User: The target is a DUF3572 domain-containing protein from Kiloniellaceae: MISEKEQAEQLAASALSWIAQDPDRLGRFLAICGVGPAEIRERVGDPAFMGGILDFLLAHEPDLIEFAEWAGVEPSFPMQIRPALPGGEDYHYS

The starting antibody Fv is: VH: EVQLVQSGAELKKPGESLKISCKASGYDLFFDTVVWVRQMPGEGLEWMGSILFLLSSTRYSLSFEGRVTFSVDKSTTTAYLQWSSLKVSDSAIYYCARLKKLSRREIWWDPWGQGTLVTVSS VL: DIVMTQSPSSLSASVGDRVTITCRASQSITNVVNWYQQKPGKAPKVLIYAVDKLESGIPSRFSGSGSGSHFTLTISSLQPEDFATYYCQEIDDNGVATFGQGTKVEIK

Modelled complex:
């Protein structure tokens, strides 16, 4: 049994792996997040950075839908779990 | 092309610890999942589990949970399989492989390492 | 866990023969089914992934098919280099992998 924080971290790691498989996705991620490739290696253990990976998905619905299909999760799941990581306290939908 | 290189053959005694390694040649596994497979002498392939480098996230087969430990060194992008106390029944060839995933239904393991022969005898 | 049962456990065949190996899952599965070839003293090598997709560099005499709980690997015309052990593999939605017990293909 794993916590919601652990679930969110695992989802974000899966998302980062998916982003890294496609040079165009990776390039957009780096540009939007303002990080270089070396910074990814240093930041991966930081929960706030992991939340930022989910934010990248949540900001662009086509990416979110494609990732959800690839990962085998509901498209709503990234938003549902986002609050478990820093900076996600205001994610709420009706 | 990508090759996984494993550490060399080991001759050990029961009760000793052991850590074997798996590293890609000319490729960086940092974003990948590595799987571990046991093949006992004259027998088939057994999935032992997997590890995702990014978070050191592990999944163990029920048969191996508590019996082995997977780990990674993110600075050298090397995966490890280790035992705290070897048994004669651990004598086998151990393979690592890279998990490749193109979609939800297109998941396979390629490439495989060359295997590490572990012999445990008194 | 899902059990993957291969048949036959071994077979003898001549060069040029058509060989079919079957793999049966203990329950209906989601079609993440792969086939690997292993020669003595060598690591396994993937031939077919996702039931029926041929891996790059693998000869077209290898093909895969199936759905539900029944899957096959076919070698249309057996070559000398095809004498090996073949394994099916299933991967479930949780990432748990199961191999069949293997089928040894020998020279007749």
């Amino acid at each position: 049994m794993i916590s919601e924080k652990e679930q969110a971290e695992q989802l974000a790691a899966s998302a980062l792996s998916w982003i890294a498989q496609d040079p165009d996705r990776l390039g957009r991620f780096l540009a939007i997040c303002g990080v270089g490739p070396a910074e990814i290696r240093e930041r991966v253990g930081d929960p706030a950075f992991m939340g930022g990976i989910l934010d990248f998905l949540l900001a662009h619905e086509p990416d979110l839908i494609e990732f959800a299909e690839w990962a085998g999760v509901e498209p709503s799941f990234p938003m549902q779990i986002r609050p478990a990581l820093p900076g996600g306290e205001d994610y709420h939908y009706s | 092309e990508v090759q996984l290189v494993q550490s060399g053959a080991e001759l050990k005694k029961p009760g000793e610890s052991l850590k074997i390694s798996c590293k890609a040649s000319g490729y960086d596994l940092f974003f990948d999942t590595v799987v571990w497979v046991r093949q006992m002498p004259g027998e088939g392939l057994e999935w032992m589990g997997s590890i995702l480098f990014l978070l050191s996230s592990t999944r163990y087969s029920l048969s191996f949970e508590g019996r082995v430990t997977f780990s990674v060194d993110k600075s050298t992008t090397t995966a490890y399989l280790q035992w705290s106390s070897l048994k004669v029944s651990d004598s086998a060839i151990y393979y690592c492989a890279r998990l490749k995933k193109l979609s939800r239904r297109e998941i396979w393991w390629d490439p495989w390492g060359q295997g590490t022969l572990v012999t445990v005898s008194s | 866990d899902i059990v993957m049962t291969q048949s036959p456990s071994s077979l003898s065949a001549s060069v040029g023969d058509r060989v079919t190996i079957t793999c049966r899952a203990s329950q209906s599965i989601t079609n993440v089914v792969n086939w690997y070839q292993q020669k003595p003293g060598k690591a396994p090598k993937v031939l077919i992934y996702a039931v029926d997709k041929l891996e790059s560099g693998i000869p077209s005499r290898f093909s895969g098919s199936g759905s539900g709980s029944h899957f096959t690997l076919t070698i249309s015309s057996l070559q000398p280099e095809d004498f090996a052990t073949y394994y099916c593999q299933e991967i479930d939605d949780n990432g748990v992998a199961t191999f069949g017990q293997g089928t040894k293909v020998e020279i007749k």

Where do they meet?

Advisor: On a mostly helical face of the target. With each chain numbered sequentially, heavy Phe30 and Phe31 in CDR-H1 and heavy Leu54 and Leu55 in CDR-H2 cover a hydrophobic patch of target Ala13, Leu16, Ala20, Ile40 and Val44. Heavy Asp28 forms a salt bridge with target Arg41, while heavy Lys101 and Arg104 in CDR-H3 reach target Trp70 and Gly72. All structures here are modelled, and every binding effect is computed from them rather than measured.

User: What does heavy p.Phe31Tyr do?

Advisor: This variant is expected to be a stronger binder and becomes the parent, the design that later mutations build on. Both rings lie against target Leu16, Ala20 and Ile40, and the backbone hydrogen bond to target Ser17 persists. The contacts don't explain why the added hydroxyl helps.

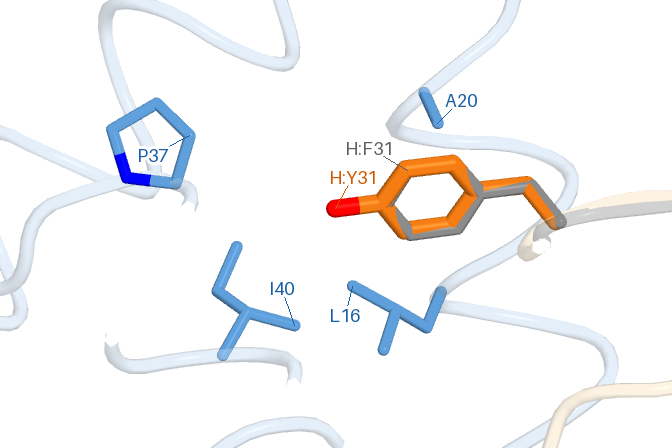
Heavy p.Phe31Tyr, with the old side chain gray, the new one orange, and target Leu16, Ala20, Pro37 and Ile40 blue. Here and below, any dashes link polar atoms that lie close in one sampled model; some don't hold up in repeat predictions, and the text doesn't count them.

User: And heavy p.Phe30Gly + p.Tyr31Trp + p.Arg104Lys?

Advisor: A much weaker binder is expected. The pose shifts: heavy positions 30 and 31 leave the hydrophobic patch for target Gln21, and heavy Asp28 loses its salt bridge. Heavy Lys104 stays against target Gly72. Removing one ring while enlarging its neighbor probably spoils the fit of CDR-H1.

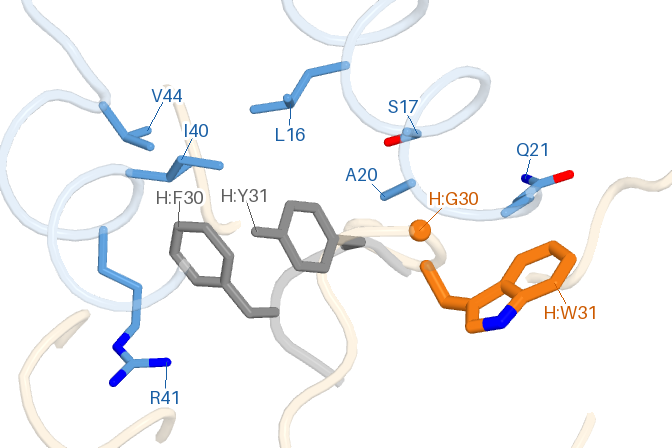
Heavy p.Phe30Gly + p.Tyr31Trp, with target Leu16, Gln21, Ile40, Arg41 and Val44.

User: What about heavy p.Asp32Tyr + p.Arg105Phe?

Advisor: It is expected to be a weaker binder. Neither original residue has a steady target contact. Heavy Tyr32 now meets target Gln21, heavy Phe105 finds no partner, and heavy Thr77 gains a hydrogen bond to target Arg41. These added contacts leave the decline unexplained.

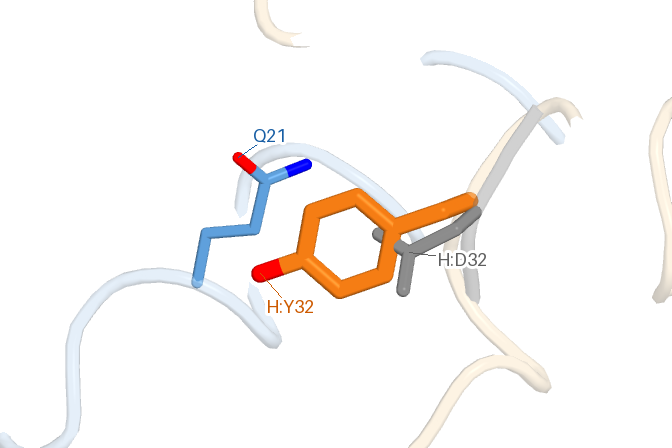
Heavy p.Asp32Tyr, with target Gln21.

User: How does heavy p.Leu55Phe + p.Leu102Glu + p.Arg104Val fare?

Advisor: The prediction is a far weaker binder. Heavy position 55 keeps target Ala13 but trades Glu9 for Val44 and Met50. Heavy position 102 still grazes target Trp70, and 104 still meets Gly72. Making CDR-H3 more negative near target Glu69 may hurt, though no mutation is isolated.

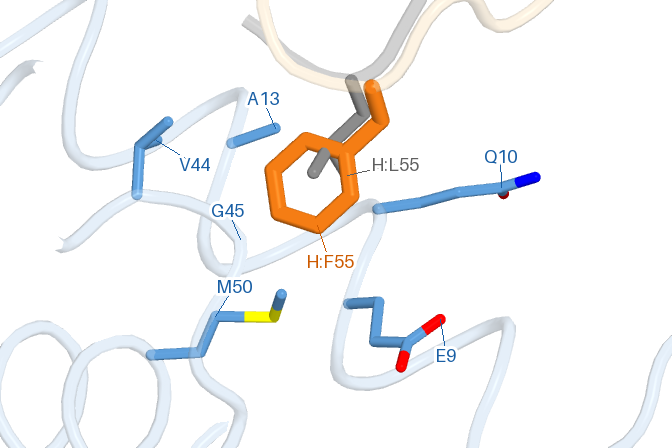
Heavy p.Leu55Phe, with target Glu9, Ala13, Val44 and Met50.

User: And heavy p.Leu52Phe + light p.Glu55Gln?

Advisor: This one is expected to be a stronger binder, and both mutations pass into the parent. Heavy Leu52 only brushes target Ala13, whereas the phenylalanine lies across Ala13, Ser14 and Ser17. Such small side chains plausibly leave room for a broad ring against the helix. Light position 55 has no steady contact either way, so the ring is the likelier cause.

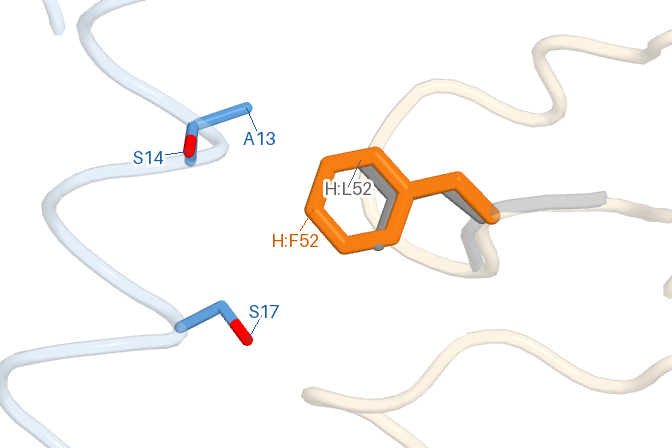
Heavy p.Leu52Phe, with target Ala13, Ser14 and Ser17.

User: What of heavy p.Asp32Tyr + p.Leu54Ile + p.Arg105Phe?

Advisor: Predicted binding is about the same, so the parent stays. Heavy Ile54 keeps leucine's contacts with target Ala13, Leu16 and Val44 and adds Ser17. Heavy Tyr32 again meets target Gln21, and heavy Phe105 remains unengaged. Isoleucine may offset that pair's earlier cost, although the parent also differs.

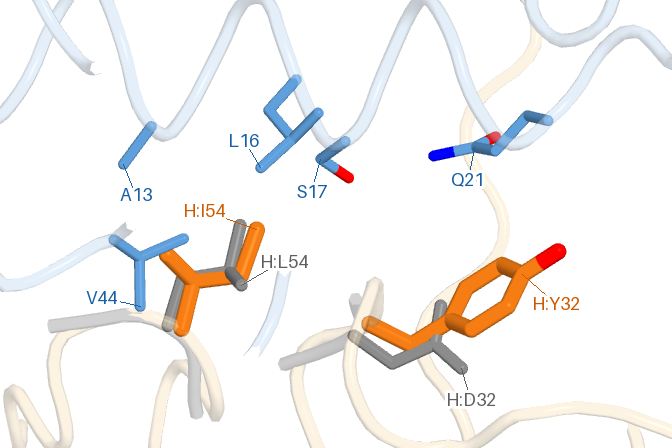
Heavy p.Asp32Tyr + p.Leu54Ile, with target Ala13, Leu16, Ser17, Gln21 and Val44.

User: And heavy p.Phe30Trp + p.Arg104Lys?

Advisor: The pair is expected to give a much weaker binder. Heavy Trp30 still rests on target Arg41 and Val44, while heavy Lys104 keeps target Gly72 and adds a hydrogen bond between its backbone and that of target Trp70. The contacts show no clear cause, though the bulkier indole may fit poorly.

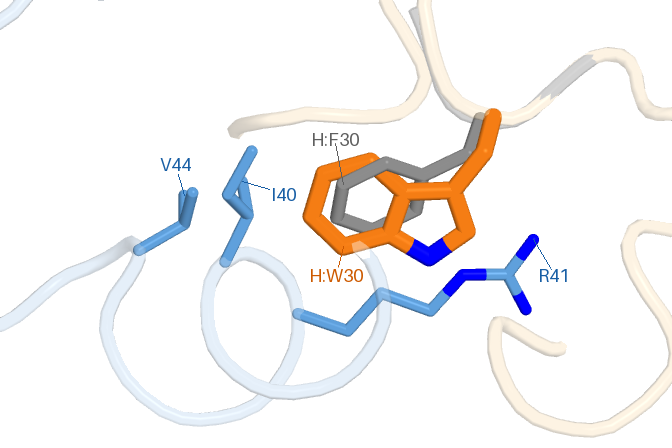
Heavy p.Phe30Trp, with target Ile40, Arg41 and Val44.

User: What happens with heavy p.Leu54Ile + p.Leu55Pro + p.Leu102Ala?

Advisor: A far weaker binder is predicted. Heavy Pro55 loses leucine's contacts with target Gln10 and Ala13, heavy Ile54 trades target Leu16 for Met50, and heavy Ala102 remains peripheral. Proline restricts the backbone and may distort CDR-H2.

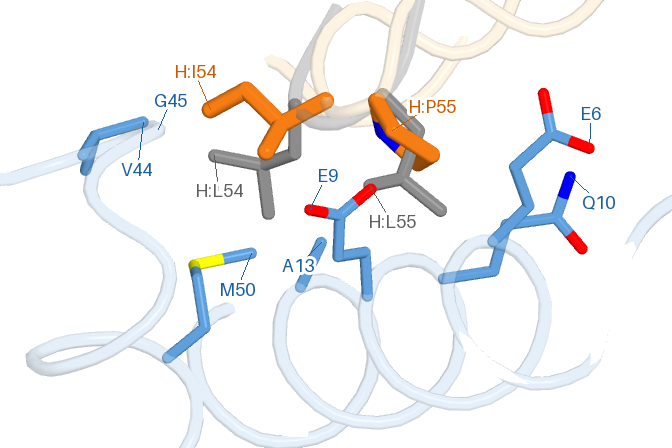
Heavy p.Leu54Ile + p.Leu55Pro, with the parent laid onto the new pose beside target Gln10, Ala13, Val44 and Met50.

User: And heavy p.Tyr31Pro + p.Phe52Leu?

Advisor: This variant is expected to be a much weaker binder. Heavy Pro31 gives up tyrosine's packing and backbone hydrogen bond, and heavy Leu52 again only skims target Ala13. Heavy Asp28 and Phe30 both lose target Arg41, suggesting that CDR-H1 rearranges.

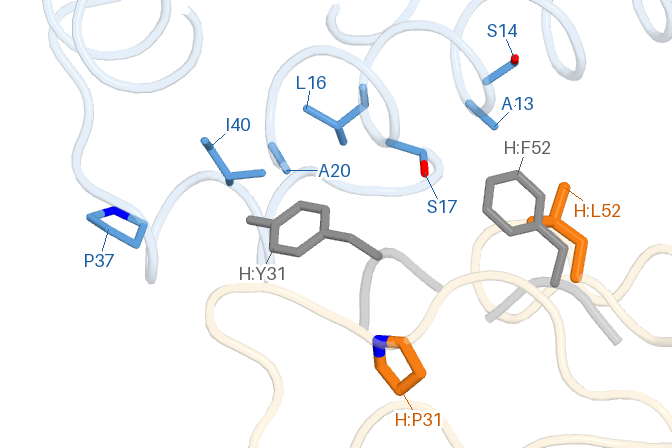
Heavy p.Tyr31Pro + p.Phe52Leu, with target Ala13, Leu16, Ser17, Ala20 and Ile40.

User: How about heavy p.Tyr31Lys + p.Phe52Ile + p.Leu102Gly?

Advisor: Binding is expected to be far weaker. The variant cannot be placed reliably, so its contacts are unknown. It removes two rings from the interface, and lysine's charge probably suits the hydrophobic patch poorly.

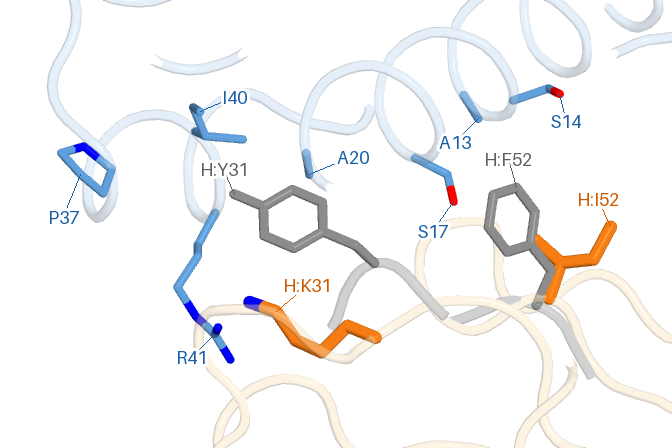
Heavy p.Tyr31Lys + p.Phe52Ile, laid onto the parent's pose beside target Ala13, Ser17, Ala20 and Ile40.

User: And heavy p.Asp28Ser + p.Lys101Arg?

Advisor: Together they are expected to make a much weaker binder. Heavy Ser28 replaces the salt bridge to target Arg41 with a hydrogen bond, while heavy Arg101 retains lysine's packing and hydrogen bonds with target Trp70. The lost charge pair is the likelier cause, but arginine's bulk may contribute.

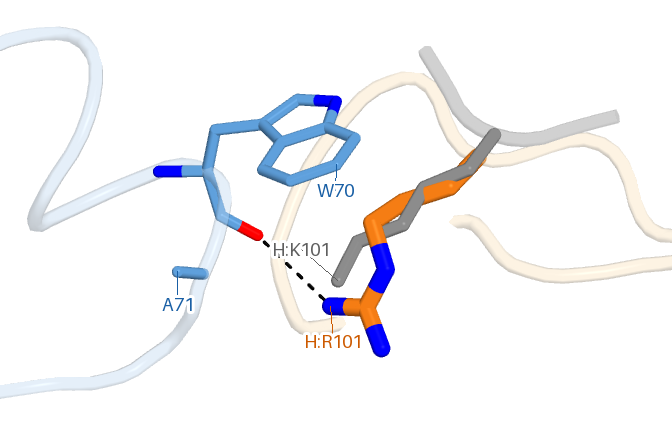
Heavy p.Lys101Arg, with target Trp70 and Ala71.

User: What does heavy p.Asp32Ser + p.Trp108Tyr do?

Advisor: A weaker binder is expected. Neither position steadily touches the target before or after, so the effect may be indirect, perhaps through loop shape.

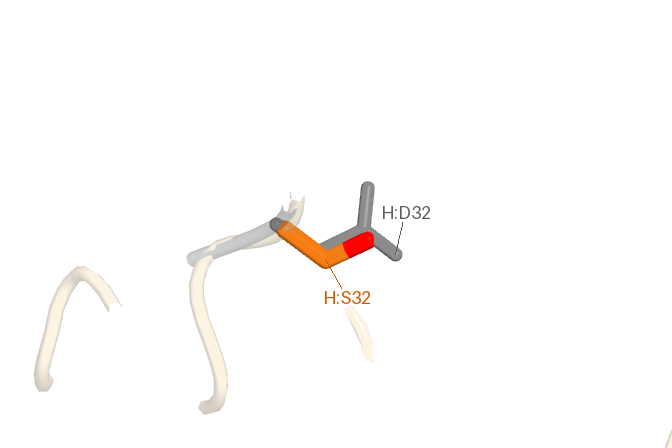
Heavy p.Asp32Ser, with no target residue close enough to draw.

User: And heavy p.Arg104Lys alone?

Advisor: It is expected to be a comparable binder, and the parent is kept. Either positive side chain rests against target Gly72. This points to heavy p.Phe30Trp as the main liability in their earlier pairing.

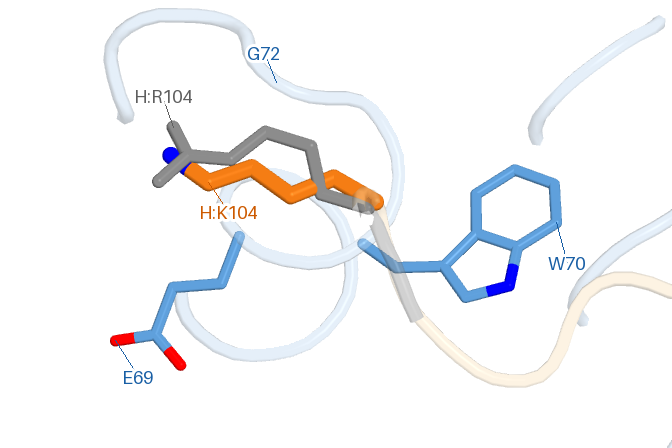
Heavy p.Arg104Lys, with target Glu69, Trp70 and Gly72.

User: What about heavy p.Leu54Trp + p.Leu55Phe + p.Leu102Lys?

Advisor: The expectation is a far weaker binder. No dependable pose emerges. The parent's heavy Leu54 and Leu55 sit against target Ala13 and its neighbors, where two large rings may not fit.

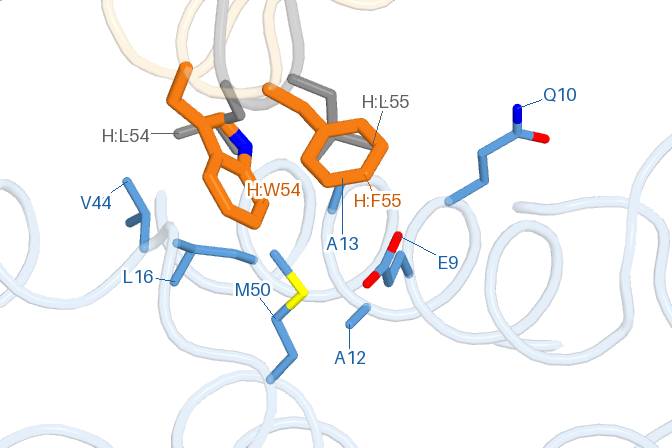
Heavy p.Leu54Trp + p.Leu55Phe, with target Gln10, Ala13, Leu16 and Val44.

User: And heavy p.Phe53Val + p.Leu54Ile + p.Leu55Asn?

Advisor: This variant is expected to be a stronger binder and becomes the parent. Heavy Ile54 adds target Ser17 to Ala13, Leu16 and Val44. Heavy Asn55 only brushes target Gln10 and Ala13, where leucine packs, and heavy position 53 has no steady contact either way. The β-branched isoleucine may fit better and asparagine may suit the polar edge, but the credit cannot be divided.

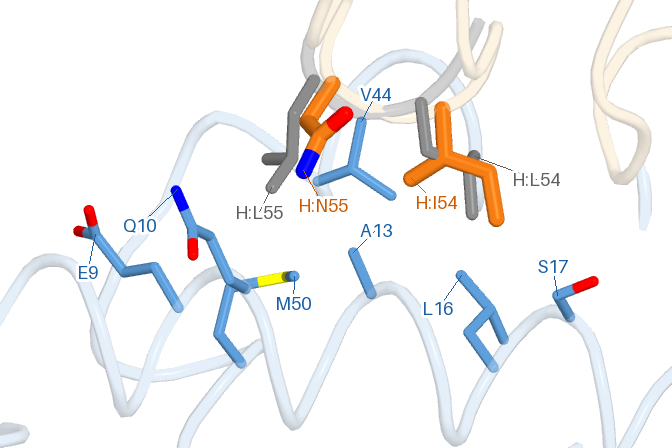
Heavy p.Leu54Ile + p.Leu55Asn, with target Gln10, Ala13, Leu16, Ser17 and Val44.

User: Which design is best overall?

Advisor: That variant, which is expected to be a much stronger binder than the start and has a confidently predicted interface. It carries heavy p.Phe31Tyr + p.Leu52Phe + p.Phe53Val + p.Leu54Ile + p.Leu55Asn and light p.Glu55Gln.

Its sequence is: VH: EVQLVQSGAELKKPGESLKISCKASGYDLFYDTVVWVRQMPGEGLEWMGSIFVINSSTRYSLSFEGRVTFSVDKSTTTAYLQWSSLKVSDSAIYYCARLKKLSRREIWWDPWGQGTLVTVSS VL: DIVMTQSPSSLSASVGDRVTITCRASQSITNVVNWYQQKPGKAPKVLIYAVDKLQSGIPSRFSGSGSGSHFTLTISSLQPEDFATYYCQEIDDNGVATFGQGTKVEIK

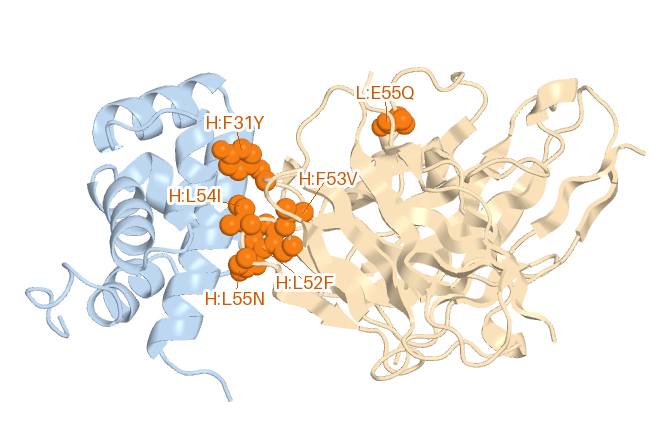
The final complex, with the target pale blue, the binder pale orange and side chains that differ from the start as orange spheres.

User: What does this target want from a binder?

Advisor: The predictions favor closely fitted heavy-chain packing: phenylalanine at heavy 30 against target Arg41 and Val44, tyrosine at heavy 31 over target Leu16, Ala20 and Ile40, phenylalanine at heavy 52 across target Ala13, Ser14 and Ser17, and isoleucine or leucine at heavy 54. Around that core, they favor heavy Asp28 paired with target Arg41 and heavy Lys101 on target Trp70. Heavy 104 accepts arginine or lysine, and heavy 55 can be polar.

They disfavor glycine or tryptophan at heavy 30, proline at heavy 31 or 55, large rings at heavy 54 and 55, and replacing heavy Asp28 or Asp32, although these warnings all come from combined mutations.